# Shaping a helical minibinder against ThiS

The target is the sulfur carrier protein ThiS from Bacteroidota: MEILLNNKPDKIEGFKKLTVKELLNLKKYTYKMLIVRVNDKTVKSDDYEKTYIKEGDNVAVIHLMTGG

The starting binder has 78 residues: SSIREVLLKVYEKFLKKYPDEKEFLEEVFEVLLEHFEEQLKQQGGQFSEEELDSSFSKKATAIFDLAIKQNESFQSNQ

Predicted complex (target, then binder):
Amino acid sequence: MEILLNNKPDKIEGFKKLTVKELLNLKKYTYKMLIVRVNDKTVKSDDYEKTYIKEGDNVAVIHLMTGG
Amino acid sequence: SSIREVLLKVYEKFLKKYPDEKEFLEEVFEVLLEHFEEQLKQQGGQFSEEELDSSFSKKATAIFDLAIKQNESFQSNQ
Repeated sequence: MEILLNNKPDKIEGFKKLTVKELLNLKKYTYKMLIVRVNDKTVKSDDYEKTYIKEGDNVAVIHLMTGG
Repeated sequence: SSIREVLLKVYEKFLKKYPDEKEFLEEVFEVLLEHFEEQLKQQGGQFSEEELDSSFSKKATAIFDLAIKQNESFQSNQ
């Protein structure tokens, strides 16, 4: 399937859909202080395992900078 | 003051400026709160009032500002 990930087309092989949690693991976005949005909705960390991403979705993964 | 009180004040300032981003700003607040409370627990202490009122408040403001700018950047390419 293909999605928009942080404004860039991204092909994800072997999935018709996947959870936010699966996407983060696949892309190795395992660091702390992440904000995830799917299509205009902010996804809370408690919802990563039950929120699905499908063909054509617009996904943003934002890493908050701590600065110190 | 507490970490939560400082973050809440910063959150409210940004919510007033960006009222349509409430859901996003709530998540930034929650992620920062969890992060800083964990750091304080590892230190085994408390922040002084001076640390909360100046250094921490400025750091939190900078993180919220950058987060909003990154969020706007992704919305503009839709």

The site spans target strands carrying Ile35, Arg37 and Ile62, with loops bearing Asn7, Thr42, Lys44 and Leu64 around them. The binder meets it with helices 2 and 3. All structures and binding effects here are computed, not measured. Each mutant is made from, and compared with, the working design, meaning the best so far.

## The Thr42 edge and the Asn7 patch

Binder Glu23, in helix 2, grazes target Lys41 and Thr42. Is E23N expected to keep, gain or lose binding?

Prediction: Likely to keep it. Asn23 still brushes Thr42, so a smaller, neutral side chain seems tolerable here. Glu23 stays.

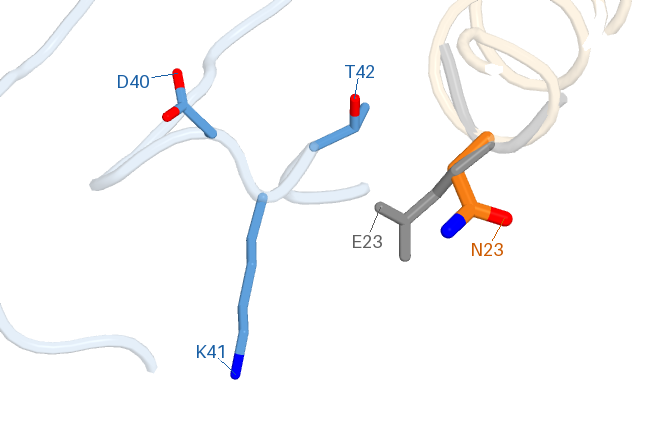
E23N beside target Asp40, Lys41 and Thr42, with the old side chain gray, the new one orange and target residues blue. In every panel, a dashed line is a polar contact in that particular model; some don't hold up in repeat predictions, and the text doesn't count them.

Binder Phe74, in helix 3, rests against target Asn6, Asn7, Ala60 and Ile62. Would F74I count as affinity maturation?

Prediction: No, affinity stays flat. Ile74 keeps Ala60 and Ile62, loses Asn6, and hydrogen-bonds to Asn7 through its backbone, apparently an even trade. The substitution is set aside.

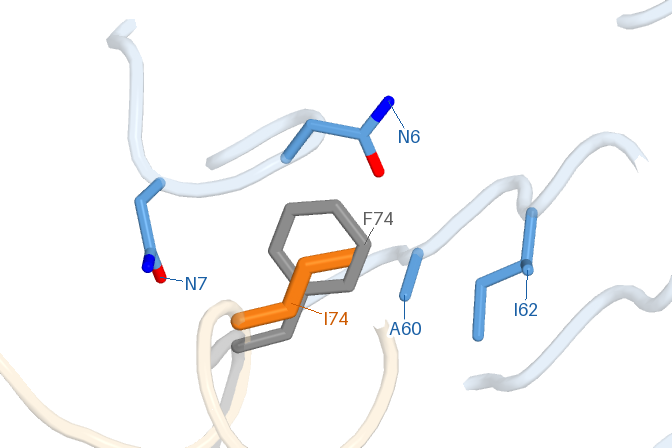
F74I with target Asn6, Asn7, Ala60 and Ile62.

With that same Phe74 as the starting point, is F74W a help, a hindrance or neither?

Prediction: A help. Trp74 leaves target Ile62 but spreads across Asn6, Arg37, Asn58, Val59 and Ala60, with a backbone hydrogen bond to Asn7. Binder Gln78 also bonds to target Asn58. The broad indole probably covers this shallow-looking patch more fully than either smaller side chain. F74W joins the working design.

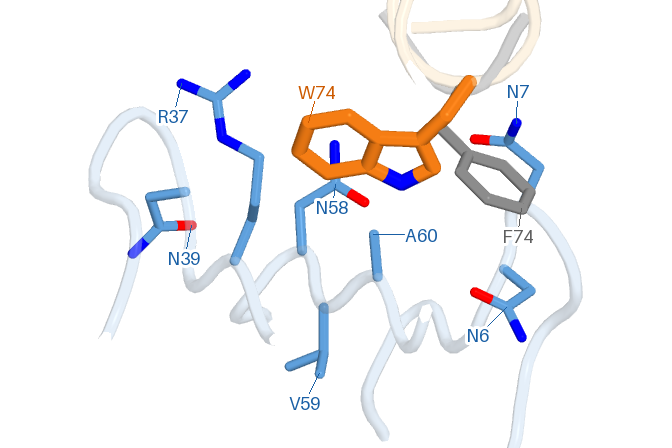
F74W among target Asn6, Asn7, Arg37, Asn58 and Ala60.

## The central strands and the Met65 loop

Binder Glu27, in helix 2, lies against target Ile35, Thr42 and Lys44. Does E27Y weaken or strengthen binding?

Prediction: It weakens it greatly. Tyr27 keeps those partners and adds a hydrogen bond to the target's Ser45 backbone, so its contacts do not explain the drop. Losing a negative charge beside Lys44 may matter. Glu27 stays.

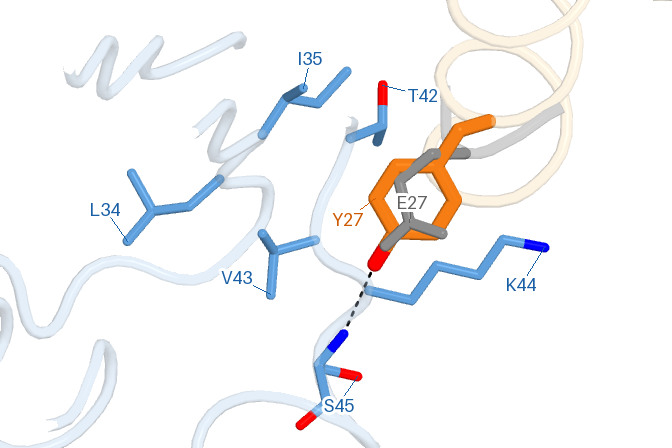
E27Y with target Ile35, Thr42, Lys44 and Ser45.

Binder Glu23 skims target Thr42, Leu66 in helix 3 skims target Met65, and terminal Gln78 bonds to target Asn58. Do E23K, L66Y and Q78I together do anything to binding?

Prediction: Yes, they weaken it sharply. Lys23 bonds to the target's Asp40 backbone, Tyr66 meets Leu64 and Thr66, and Ile78 finds no lasting partner. The binder shifts, breaking its Glu21 salt bridge to target Arg37. Charge reversal near that arginine is a plausible cause, but the three effects cannot be separated. None is kept.

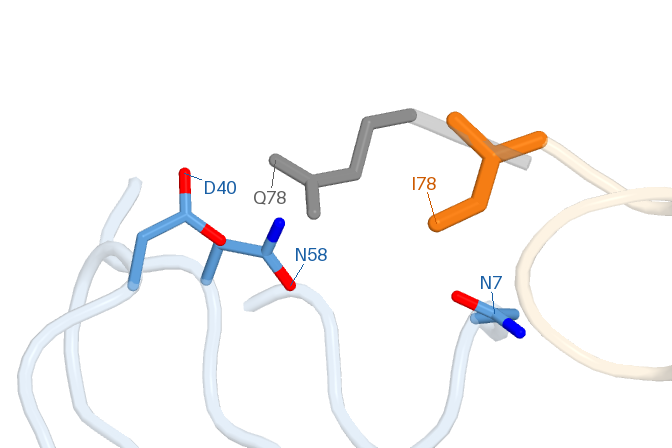
Q78I near target Asn7, Asp40 and Asn58.

In helix 2, binder Phe24 sits on target Ile35, Arg37 and Ile62, and Leu32 grazes Met33 and Leu64. Binder Lys59, in helix 3, has no steady partner. Would F24Y, L32M and K59S together be an upgrade?

Prediction: No, a large downgrade. Tyr24 keeps the same neighbors, Met32 only brushes target Met33, and Ser59 stays unengaged. Target Arg37 loses its bonds to binder Glu21 and Asn71. The added hydroxyl may disturb that network, though it is never tried alone. All three are dropped.

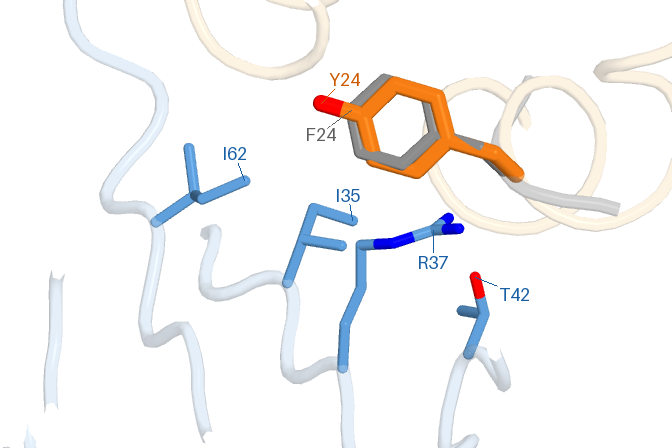
F24Y with target Ile35, Arg37, Thr42 and Ile62.

Binder Leu66 makes only glancing contact with target Met65. Should L66N keep, gain or lose binding?

Prediction: Likely to gain. Asn66 merely brushes target His63 and Met65, which explains little. Elsewhere, binder Glu23 settles onto target Thr42 and bonds to its backbone, while binder Val28 reaches target Leu64. A small polar residue may let the helices seat better. L66N is carried forward.

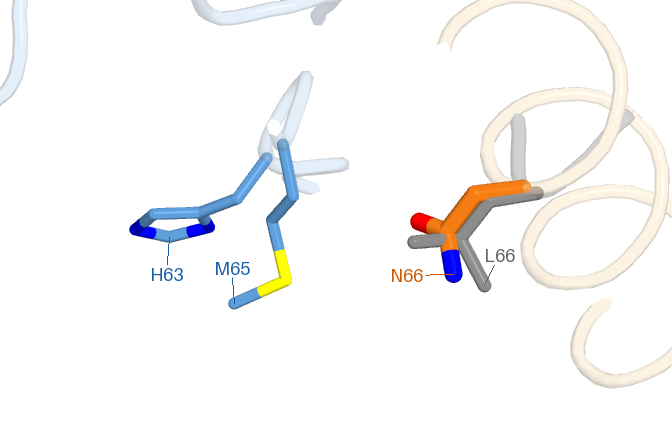
L66N beside target His63 and Met65.

## The binder's tail and the acidic side of helix 2

Binder Asn77, in the terminal loop, leans on target Asn7. Does N77K mature affinity?

Prediction: No, affinity holds level. Lys77 leans on the same residue, and its charge finds no partner. Asn77 stays.

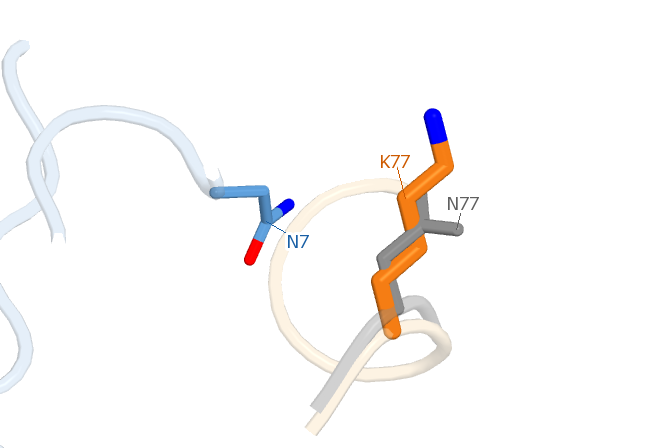
N77K next to target Asn7.

What is the verdict on N77H, at that same contact with target Asn7?

Prediction: Neither help nor hindrance. His77 adds a hydrogen bond to Asn7, but a bond at the rim may simply replace one with water. It is not adopted.

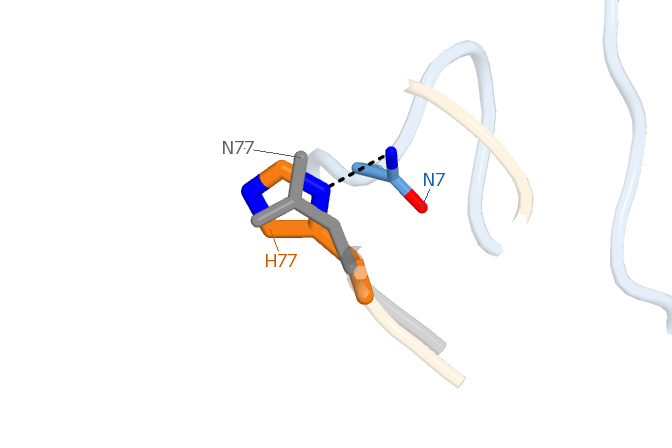
N77H next to target Asn7.

Binder Glu23 now rests on target Thr42 and bonds to its backbone. Does E23H strengthen or weaken binding?

Prediction: It weakens it severely. His23 loses the bond and hardly reaches Thr42. Binder Glu21 and Glu27 also part from target Arg37 and Lys44, respectively. Since neutral asparagine was tolerated earlier, the ring's bulk may matter as well as the lost charge. Glu23 stays.

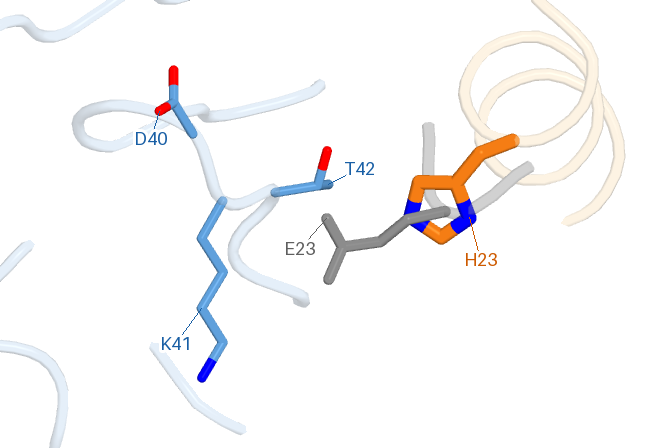
E23H with target Asp40, Lys41 and Thr42.

Binder Glu23 holds target Thr42, Ala67 in helix 3 grazes target Ile62 and Leu64, and Asn77 touches target Asn7. Do E23Y, A67S and N77D together affect binding?

Prediction: Yes, they weaken it greatly. Tyr23 bonds to Thr42, Ser67 only skims Leu64, and Asp77 loses steady contact. Binder Glu21 releases target Arg37, and binder Phe24 leaves target Ile62. Another ring at position 23 is a reasonable suspect, though its share is unknown. The mutant is discarded.

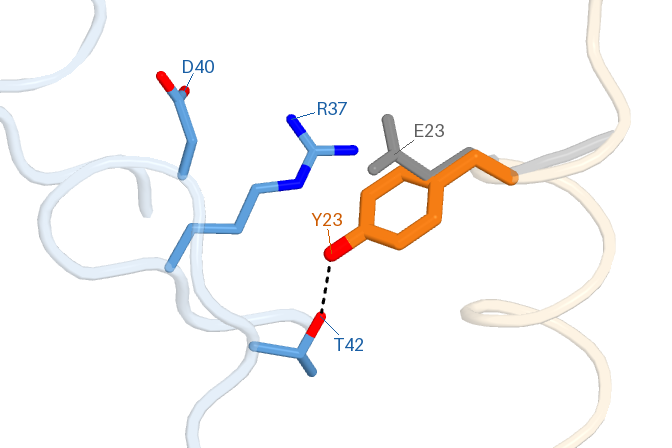
E23Y with target Arg37, Asp40 and Thr42, the old binder overlaid on the new pose.

Binder Glu27 still lies against target Ile35, Thr42 and Lys44. Would swapping in E27Q be an upgrade?

Prediction: No, a downgrade. Gln27 keeps all three neighbors, but binder Glu23 loses its bond to the target's Thr42 backbone and binder Val31 leaves target Ile35. Glutamine nearly matches glutamate in shape, so this result, alongside tyrosine's, suggests that the charge matters. Glu27 is retained.

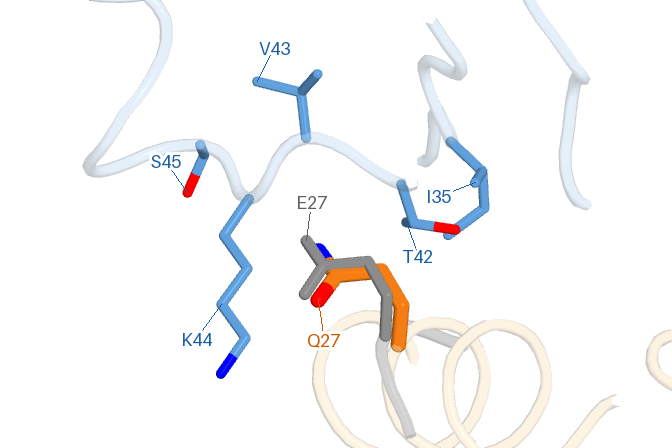
E27Q with target Ile35, Thr42, Lys44 and Ser45.

## The rim and the surface around Leu64

Binder Glu30, in helix 2, began in a salt bridge with target Lys44 but has no steady partner in the working design. Is E30Y likely to keep, gain or lose binding?

Prediction: Likely to keep it. Tyr30 is equally unengaged, suggesting that this position contributes little. Glu30 stays.

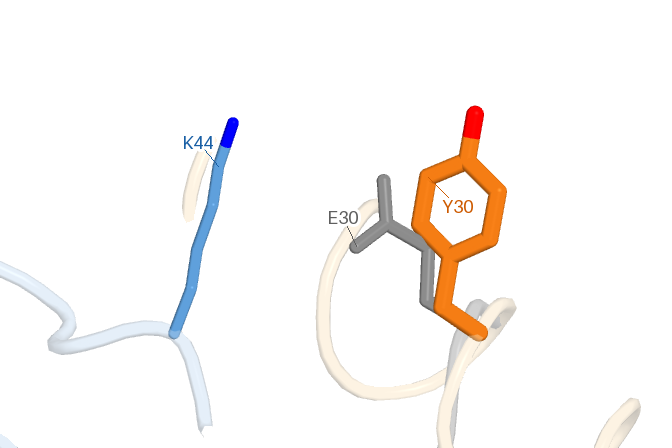
E30Y near target Lys44.

Binder Asn77 still touches target Asn7. Would N77S be an affinity-maturing substitution?

Prediction: No, affinity is about unchanged. Ser77 keeps the contact and adds a hydrogen bond, which, like histidine's, seems worth little. It is left out.

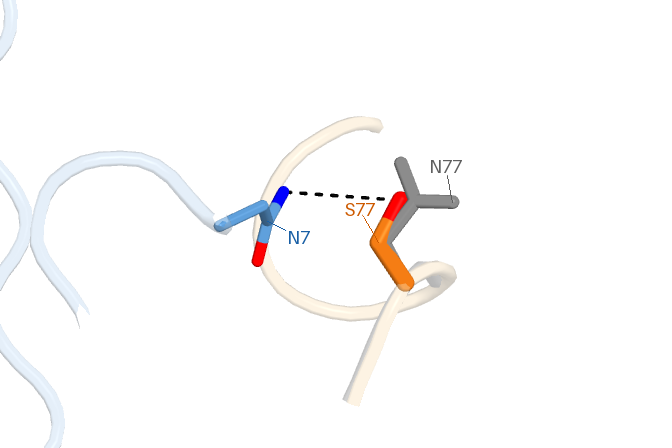
N77S next to target Asn7.

Binder Ala67 lies just within reach of target Ile62 and Leu64. Is A67V a help, a hindrance or neither?

Prediction: A major hindrance. Val67 presses against both, yet binder Glu23 loses target Thr42 and binder Val31 loses target Ile35. The branched side chain probably acts as a wedge, lifting helix 2 away. Ala67 stays.

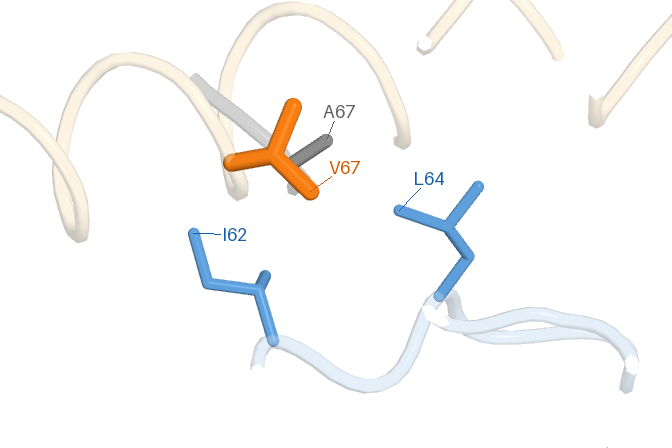
A67V against target Ile62 and Leu64.

Binder Glu23 holds target Thr42, Val28 in helix 2 sits on target Ile35 and Leu64, and Asn77 touches target Asn7. Do E23D, V28A and N77G together weaken or strengthen binding?

Prediction: They strengthen it. Asp23 forms a salt bridge with target Arg37 and bonds to both the side chain and backbone of Thr42. Ala28 keeps only Leu64, and Gly77 skims Asn7. Binder Asn66 gains a bond to the target's Met65 backbone, while binder Gln78 loses target Asn58. Shorter side chains may allow a closer fit, but no one substitution can be credited. All three are kept.

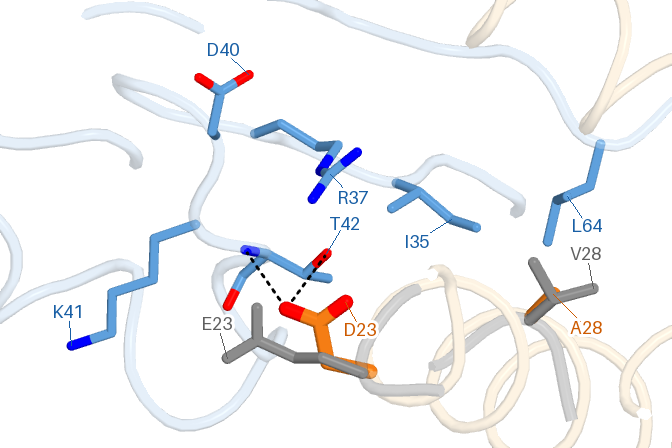
E23D and V28A with target Ile35, Arg37, Thr42 and Leu64.

## The whole interface

The best design overall combines E23D, V28A, L66N, F74W and N77G. It is predicted to bind far better than the start, with a confidently modelled interface.

Its sequence is: SSIREVLLKVYEKFLKKYPDEKDFLEEAFEVLLEHFEEQLKQQGGQFSEEELDSSFSKKATAIFDNAIKQNESWQSGQ

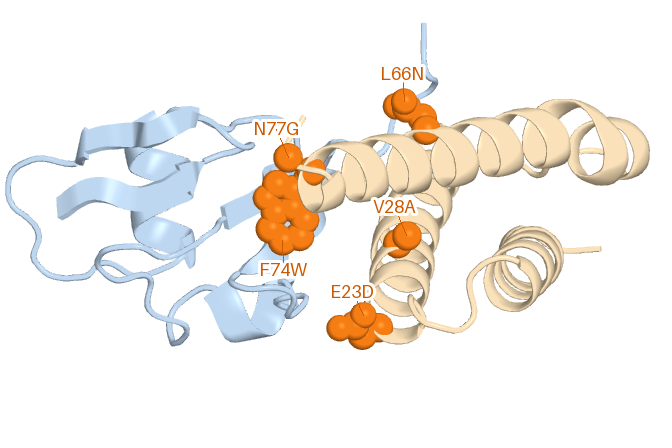
The final complex, with the target pale blue, the binder pale orange and side chains that differ from the start as orange spheres.

## What ThiS asks of a binder

The predictions favor a hydrophobic center, with binder Phe24 over target Ile35 and Ile62, and binder Ala28, Val31, Leu32 and Ile63 around target Leu64. Binder position 67 does better with alanine than with the bulkier valine. Position 74 rewards tryptophan, spanning target Arg37 and Asn58 through Ala60.

Around this center they favor acids: binder Glu21 and Asp23 at target Arg37, and binder Glu27 beside target Lys44. Binder Asn71 also bonds to Arg37, and asparagine suits binder position 66, by the target's Met65 loop. Binder positions 30 and 77 look permissive.

The models argue against rings or positive charge at binder position 23, removing the charge at 27, and any new local contact that unseats the network around target Arg37 and Thr42.